These notes follow a nanobody, a single-domain antibody of 117 residues, as it is altered against the accessory Sec system protein Asp3 from Streptococcus; the target sequence shown may be one domain of that protein. The structures are modelled, and every effect on binding is likewise calculated from the modelled interface, not measured at the bench. Residue numbers simply count along each chain as shown, so they do not follow antibody numbering schemes.

Target sequence: MNNRIYWRQDSRSTYLYGTELEFRGDSVYFKNELMPSGNLIHSWYSRTNYQRDREQPQLPVLFRNKRYSLRLVADVMPEGTVYLQIDFYNRSDETIQTKILRSDEDHFTYPNGAFSYAIHLFNANVTELLFHHIDLSSL

Starting design: QVQLQESGGGLVQPGGSLRLSCAASGSLSSFGSLGWYRQAPGKQRELVAAIDTDGGTLYADSVKGRFTISRDNAKNTVYLQMNSLKPEDTAVYYCTAWRSSERRDYWGQGTQVTVSS

Co-folded model of the target and the binder:
């Protein structure tokens, strides 16, 4: 399976304080020279509570014990100043596993105890980001 | 509810070593990533190192090969071993933890590291 994950305009998961944010077709321009390193730029969730989160699920359903690849397709200034992390949750929304992607592309196995997951884009001193999509593919 | 407290900072000569510790008041096993950030005077806070639940790590280029992050969930502690310290490593070092279920990060108050002859 091959899915492209886009950054949607109506998401409340974006860091907006001091941010220049422009939606350019399927791409998103993000600029923030004031954002502290370590703050979360944007998140995508496979399961949401609309009453709490004001969002619909943005990620596809995955199968336990299957392997997947994840690739960030973006122009990042300075290079290497963002990273992706995947968090996996059990039925009680407790984190059971995390995976930090060490490069623009990496792979993971969907854990047997996972009922949902999230993908997080973290700031590691970015000034400008032109985000296109994340590729999520079965291996 | 969760508090993070750093320790182990201090004054050290160039080429020296320090080990930072960060104790959590709650269980670290409920967190996703743990990390260390630093802020030097007049500069923006920057990532130093991060660690996931599987032991996967990410380091800033400026510290690769010199610093090692580790976590001990049984002791609710994250560590930063800092070797071959340089004057440019002088900063306040902050421990961080991300809890995705709360969509929230936690930060310690920081510990000062000064590298000077």

The starting design sits on target strands that include Y83, Q85, D87, Y89, Q97 to I100, H120 and F122, and on the loop running from E33 to L40. Binder CDR2 lies along target Q97 to I100: D52 packs against T98, K99 and I100, T53 and D54 sit at Q97, and L58 rests on Y83 and I100. In CDR3, binder W98 covers target L40 and F122, while binder S100 reaches D87, Y89 and H120. Binder S33, in CDR1, hydrogen-bonds to target Q85. Framework residues Y37, Q44, R45 and L47 line the target loop near S37. Each trial below makes two substitutions in the current lead, which at first is this starting design. Try to guess each outcome from the substitutions before reading on.

Trial 1 is S100A/R103P, both in CDR3. The pair is predicted to be strongly damaging, and the lead is unchanged. In the lead, binder S100 hydrogen-bonds to target D87, Y89 and H120, and binder R103 bonds to and packs against target Y45. The variant has no reliably modelled placement, so its new contacts cannot be read. Alanine has no polar side-chain group to replace serine's bonds, which may be part of the problem, but the trial does not separate it from R103P.

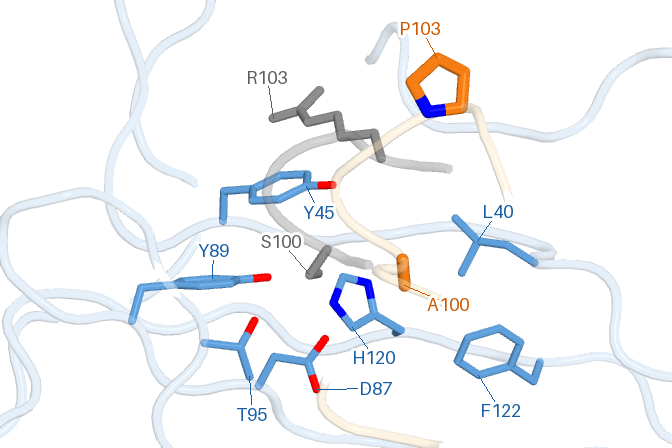
S100A/R103P in close-up, with the old side chains gray, the new ones orange and target residues, including Y45, D87, Y89 and H120, blue. Here and below, any dashes link polar atoms that lie close in one sampled model; the description keeps to bonds found in a majority of the models.

Trial 2 is G56A/S100Q, one substitution in CDR2 and one in CDR3. It is predicted to destabilize the complex severely, so the lead stays. Binder G56 has no lasting contact with the target, whereas S100 holds its bonds to D87, Y89 and H120. Again the model gives no dependable pose. Glutamine is polar like serine but much larger, and a plausible inference is that this spot has little room for it; G56A cannot be excluded as a cause.

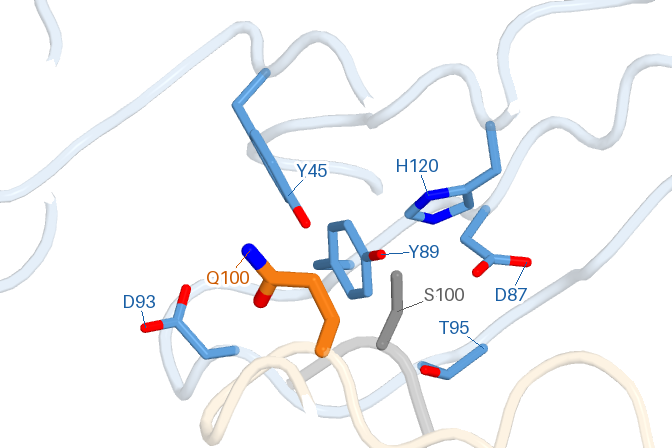
S100Q in close-up, near target D87, Y89 and H120.

Trial 3 is S33F/D105S, in CDR1 and CDR3. The pair is predicted to be tolerated, with binding about level with the lead, and it is not carried forward. Binder S33 gives up its hydrogen bond to target Q85, and F33 packs instead on Y83, Q85 and I100. Position 105 makes only slight contact before and after. Binder L47 loses its backbone bond to target S37 and its packing on A124. Perhaps the aromatic packing of F33 offsets the lost bonds.

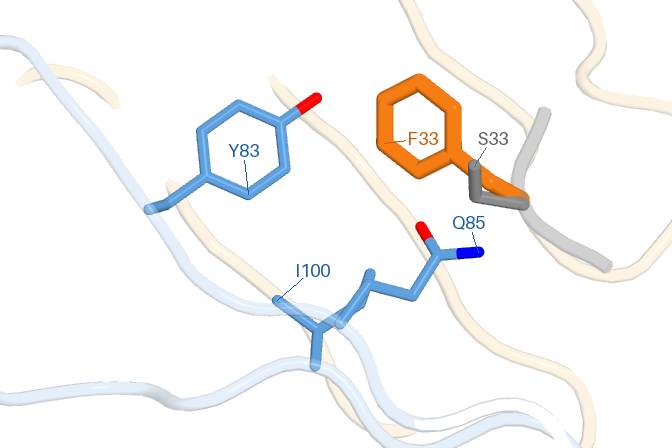
S33F in close-up, beside target Y83, Q85 and I100.

Trial 4 is S33Q/S100Q, pairing CDR1 with CDR3. The predicted effect is strongly negative, and the lead remains the starting design. The lead's bonds at stake are S33 to target Q85, and S100 to D87, Y89 and H120. No trustworthy pose emerges for the variant. This is the second damaging pair to contain S100Q, which fits the idea that glutamine is too large there, though S33Q could also contribute.

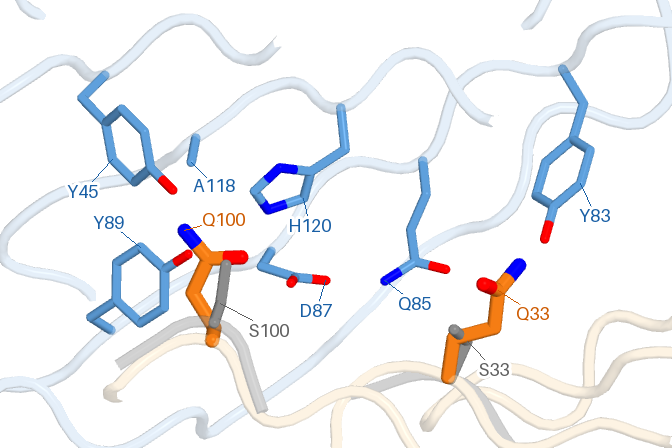
S33Q/S100Q laid onto the earlier design's pose, with target Q85, D87, Y89 and H120 among the residues drawn.

Trial 5 is S33T/R103V, again in CDR1 and CDR3. It is predicted to boost binding by a large margin and becomes the current lead, so T33 and V103 are carried forward. Binder T33 keeps the hydrogen bond to target Q85 and adds one to T98. At 103, the arginine's bond to and packing on target Y45 give way to light valine contacts with L40 and Y45. Nearby, binder Y37 gains a bond to the backbone of target G38 but no longer packs on S37, binder Q44 switches from the backbone of target E33 to that of target L34, and L47 again leaves A124. Threonine keeps serine's hydroxyl while adding a little bulk, which may suit this site; the share owed to R103V is unknown.

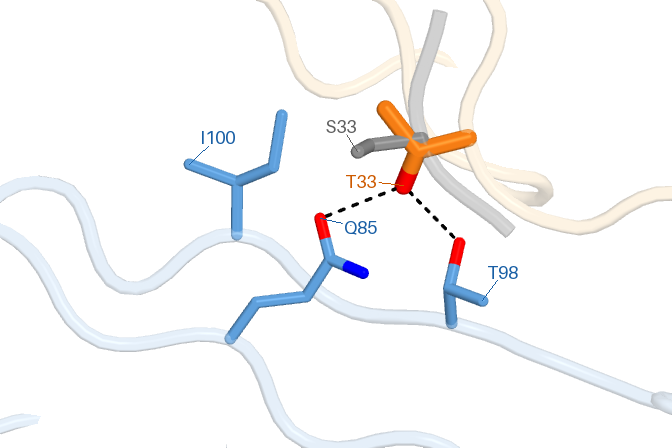
S33T in close-up, with target Q85, T98 and I100.

Trial 6 is G32Y/D52Y, placing a tyrosine in each of CDR1 and CDR2. The pair is predicted to be strongly damaging, and the lead does not change. Binder G32 only grazes target T95 and T98. Binder D52 does much more, packing on T98, K99 and I100 and hydrogen-bonding to the backbone of I100. The variant's placement is not modelled with confidence. Tyrosine is bulkier than aspartate and lacks its negative charge, a likely handicap beside the positively charged K99, but G32Y may matter too.

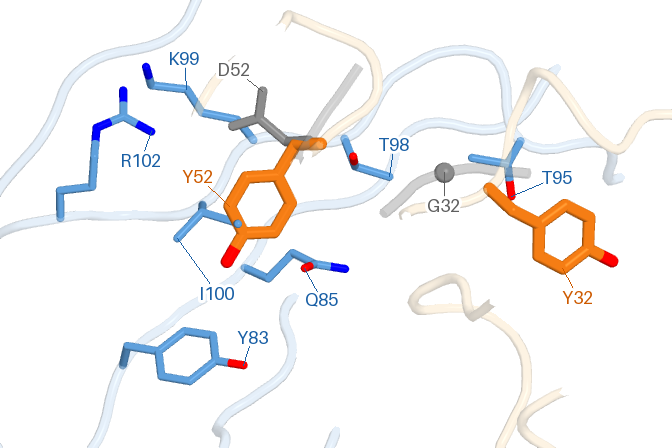
G32Y/D52Y laid onto the earlier design's pose, with target T95, T98, K99 and I100 among the residues drawn.

Trial 7 is I51L/S101G, in CDR2 and CDR3. It is predicted to diminish binding greatly, and the lead is kept. Yet the contacts being altered are faint: binder I51 brushes target I100, and S101 brushes Y89, D93 and T95. With no dependable pose for the variant, the contacts do not explain so large an effect.

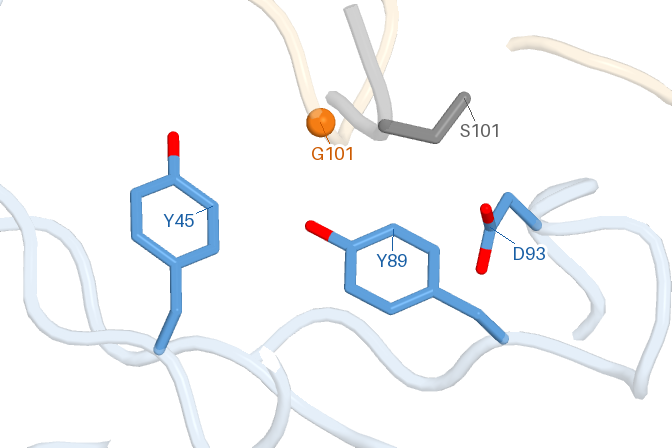
S101G in close-up, near target Y45, Y89 and D93.

Trial 8 is L34A/D105N, in CDR1 and CDR3. The predicted effect is positive and large, so the pair joins the lead, which now carries T33, A34, V103 and N105. Binder position 34 has no steady target contact either before or after. Binder N105, by contrast, hydrogen-bonds to the backbone of target G38, where D105 had no lasting contact. The framework shifts as well: Y37 packs on target S37 again, Q44 returns to the backbone of E33, and R45 bonds to the backbone of S37, while Y37's bond to G38 and L47's backbone bond to S37 are lost. The uncharged, polar asparagine may suit this loop better than aspartate, though the contacts leave any role of L34A open.

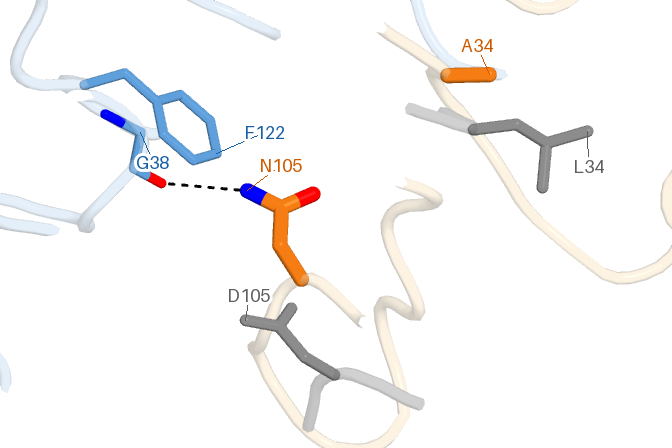
L34A/D105N in close-up, with target G38 and F122.

Trial 9 is D52E/L58I, both in CDR2. It is predicted to be strongly damaging, and the lead stands. Binder E52 keeps the bond to the backbone of target I100 and the packing on K99 and I100, but loses T98. Binder I58 keeps I100 and R102 but loses Y83. Packing by T53 and D54 on Q97, and by S100 on T95, also disappears. Glutamate keeps the charge but is longer, so size may matter at 52 as well; the two substitutions are not separated.

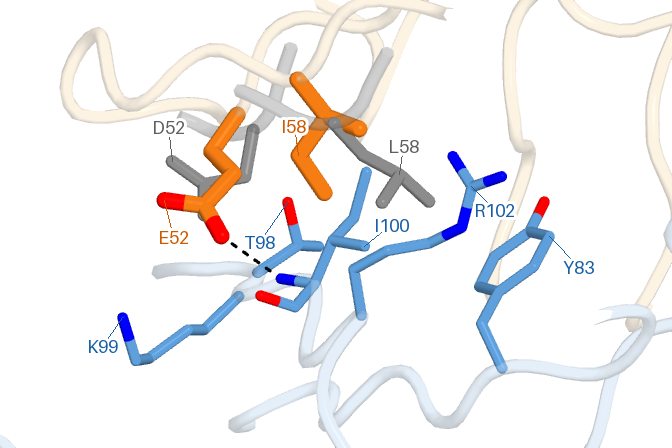
D52E/L58I in close-up, with target Y83, T98, K99, I100 and R102.

Trial 10 is D52N/L58P, at the same two CDR2 positions. Binding is predicted to fall sharply, and nothing is carried forward. Binder N52 still bonds to the backbone of target I100 but packs only on K99, and P58 touches only R102, having lost Y83 and I100. Binder T33 trades its bond to Q85 for one to the backbone of T98, and D54 loses its bond to Q97. A new backbone-to-backbone bond between binder T53 and target T98 does not make up for this. Asparagine is close to aspartate in size but uncharged, so losing the negative charge near K99 may hurt, alongside the lost packing at 58.

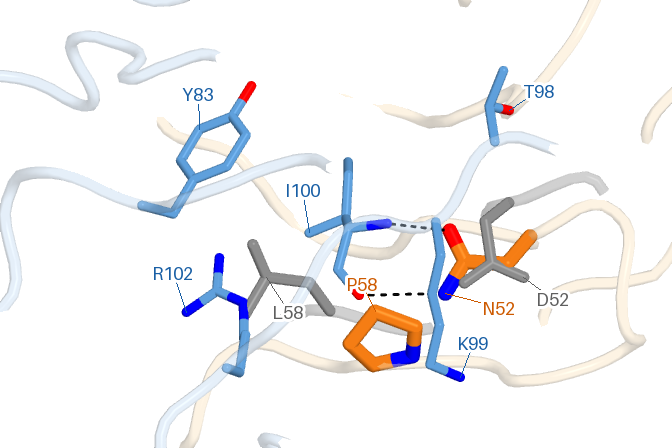
D52N/L58P in close-up, with target Y83, T98, K99, I100 and R102.

Trial 11 is D52Y/T53L, neighbors in CDR2. The pair is predicted to destabilize the complex severely, leaving the lead as it was. Besides D52's contacts, the lead has binder T53 packing on target Q97 and T98 and bonding to the backbone of T98. The variant yields no reliable pose. Leucine's side chain cannot hydrogen-bond, so that link to T98 would be lost, but D52Y is changed at the same time.

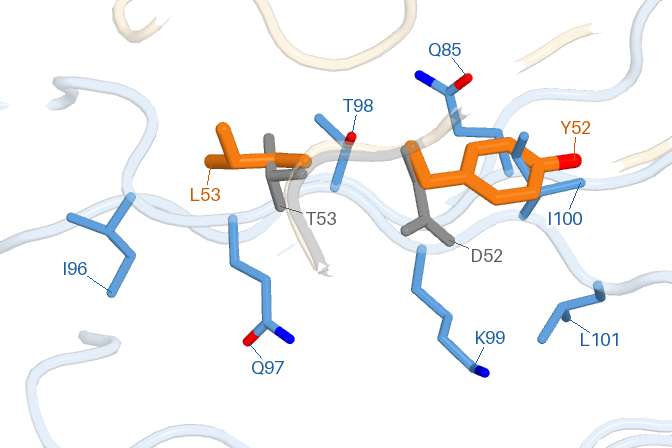
D52Y/T53L laid onto the earlier design's pose, with target Q97, T98, K99 and I100 among the residues drawn.

Trial 12 is V103R/N105F, both in CDR3, with the first restoring the original arginine. It is predicted to be damaging, plainly but less severely than many pairs so far, and is not adopted. Binder R103 regains its bond to and packing on target Y45, F105 packs on F122, and S100 gains a bond to Y89. Against these gains, N105's bond to the backbone of target G38 is gone. Phenylalanine cannot replace that polar contact, which may outweigh the additions.

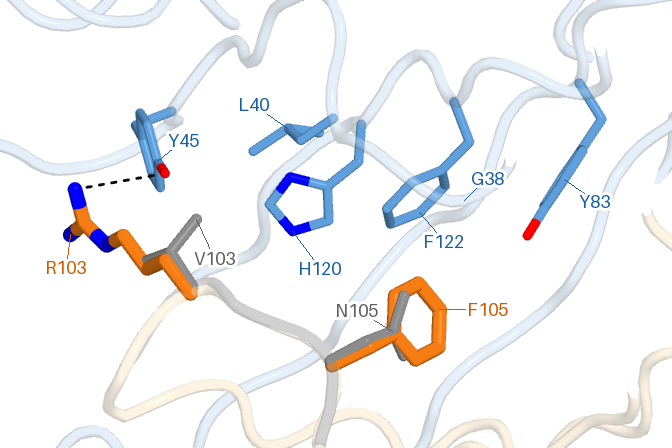
V103R/N105F in close-up, with target G38, Y45 and F122 among the residues drawn.

Trial 13 is I51T/D52M, in CDR2. The predicted effect is strongly negative, and the lead holds. Binder T51 loses even the light touch on target I100. Binder M52 still packs on K99 and I100 but loses T98 and the bond to the backbone of I100. Bonds from Q44 to the backbone of E33 and from D54 to Q97 vanish too. Methionine offers neither charge nor a strong hydrogen-bonding group, a probable weakness here, although I51T is not ruled out.

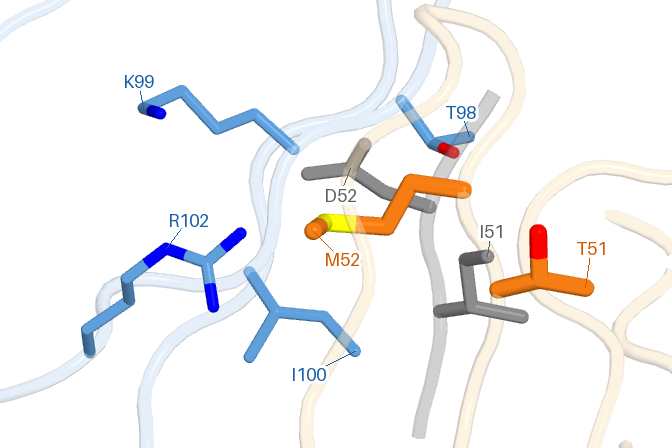
I51T/D52M in close-up, with target T98, K99, I100 and R102.

Trial 14 is T53H/V103F, in CDR2 and CDR3. It is predicted to be strongly damaging, so the lead is unchanged. Binder H53 packs on target Q97 but not T98, and its link to T98 now comes from its own backbone rather than its side chain. Binder F103 gains packing on Y45. Backbone bonds from T33 to T98 and from R45 to N125 are lost. Histidine's greater bulk may fit poorly where threonine sits, but the blame could be shared with V103F.

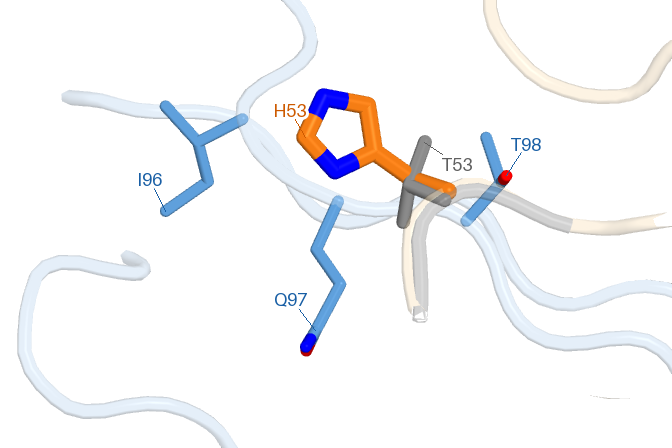
T53H in close-up, with target I96, Q97 and T98.

Trial 15 is D54Y/G56V, both in CDR2. The pair is predicted to be tolerated, roughly matching the lead, and is not carried forward. Binder D54 gives up its hydrogen bond to target Q97, while Y54 packs across Q97, T98 and K99. Binder V56 packs on target E105, and T53 gains a bond to Q97 and a backbone-to-backbone bond with T98. The broad aromatic surface of Y54 may compensate for the lost bond.

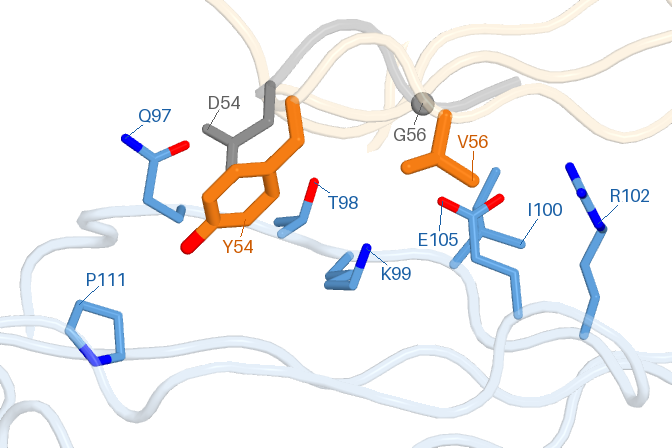
D54Y/G56V in close-up, with target Q97, T98, K99 and E105 among the residues drawn.

Trial 16 is W98L/S100D, in CDR3. It is predicted to diminish binding greatly, and the lead stays in place. Binder W98 hydrogen-bonds to target D87 and packs on H120 and F122; L98 keeps only F122. Binder S100 bonds to D87 and T95 and packs on D87, Y89 and T95, while D100 just grazes Y89 and T95. Small gains elsewhere, such as V103 packing on H120, do not compensate. Putting a negative aspartate near the negative target D87 is a likely source of repulsion, on top of the smaller side chain at 98.

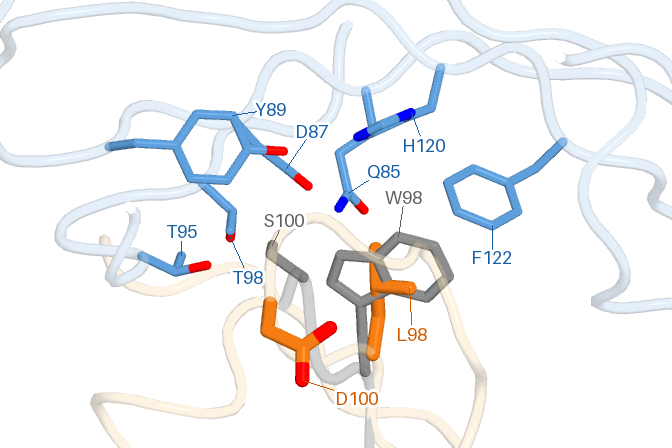
W98L/S100D in close-up, with target D87, Y89, T95, H120 and F122 among the residues drawn.

Trial 17 is D52E/L58P, recombining two CDR2 substitutions already seen with other partners. Once more the pair is predicted to be strongly damaging, and the lead survives. At stake are D52's contacts with target T98, K99 and I100, and L58's packing on Y83, I100 and R102. No pose is modelled with confidence. Glutamate's extra length and proline's smaller nonpolar surface may both count, but their effects cannot be divided.

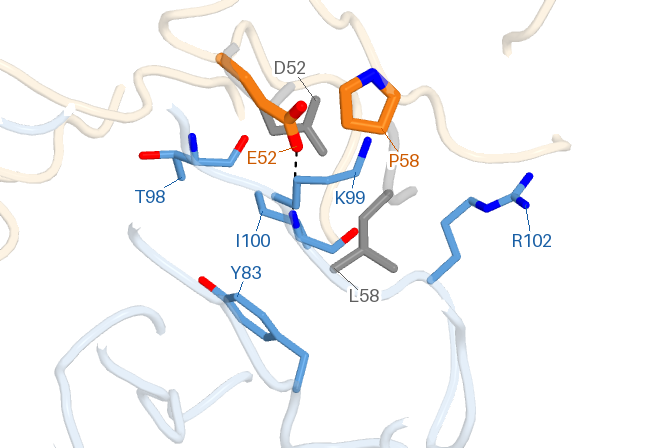
D52E/L58P in close-up, with target Y83, T98, K99, I100 and R102.

Trial 18 is D54L/W98N, in CDR2 and CDR3. It is predicted to be damaging, a plain loss rather than an extreme one, and is not adopted. Binder L54 packs on target Q97 and K99 but loses the bond to Q97. Binder N98 barely meets Q85 and D87, where W98 had bonded to D87 and packed on H120 and F122. New bonds from R45 to N39 and from L47's backbone to S37 do not rescue the pair. Asparagine lacks tryptophan's large aromatic surface, a reasonable suspect, with D54L a possible partner.

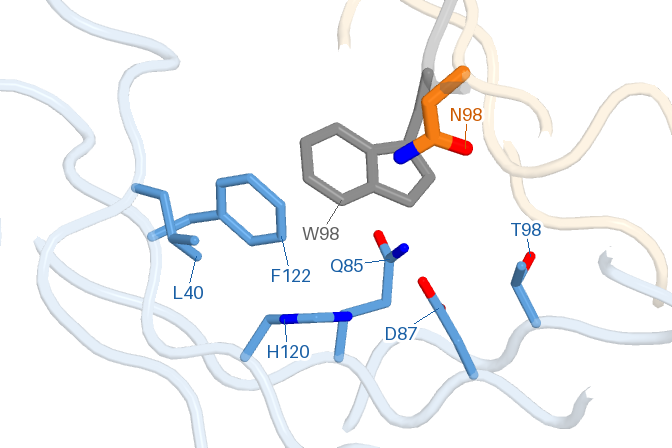
W98N in close-up, with target Q85, D87, H120 and F122 among the residues drawn.

The trials end here, and the best design overall is the lead set in trial 8. It carries S33T, L34A, R103V and D105N, and is predicted to bind far better than the starting design.

Final design: QVQLQESGGGLVQPGGSLRLSCAASGSLSSFGTAGWYRQAPGKQRELVAAIDTDGGTLYADSVKGRFTISRDNAKNTVYLQMNSLKPEDTAVYYCTAWRSSEVRNYWGQGTQVTVSS

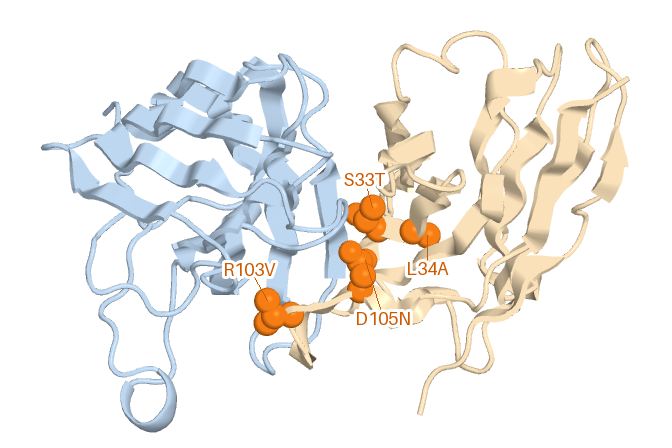
The whole final complex, with the target pale blue, the binder pale orange and the side chains that differ from the start shown as orange spheres.

What, then, does this target want from a binder? The predictions favor a small, negatively charged aspartate at binder 52, beside target K99 and I100: glutamate, asparagine, tyrosine and methionine all appear only in strongly damaging pairs. Next to it, threonine at 53 is favored for its small, polar contact with T98, over leucine or histidine. Leucine at 58 supplies nonpolar packing on Y83 and I100, but it was only ever changed together with D52, so its own weight is uncertain.

In CDR3, the predictions favor a small, polar serine at 100, near D87 and Y89; alanine, glutamine and aspartate all sit in strongly damaging pairs, and added negative charge near D87 looks especially unwise. A large aromatic tryptophan at 98 is favored against H120 and F122. Asparagine at 105, bonding to the backbone of G38, comes with a large gain, while serine is tolerated in the earlier background and phenylalanine falls in a damaging pair. Valine at 103 also arrives with a large gain, though its touch is light and its own share is unproven.

In CDR1, threonine at 33 is favored for its bonds to Q85 and T98, and phenylalanine seems acceptable. Position 54 is more forgiving, since tyrosine is tolerated there. The framework contacts around S37 were never altered directly, so keeping them is prudent rather than proven. Above all, avoid trading a compact polar contact for bulk, and remember that every trial changed two residues: each lesson about a single position is an inference worth testing alone.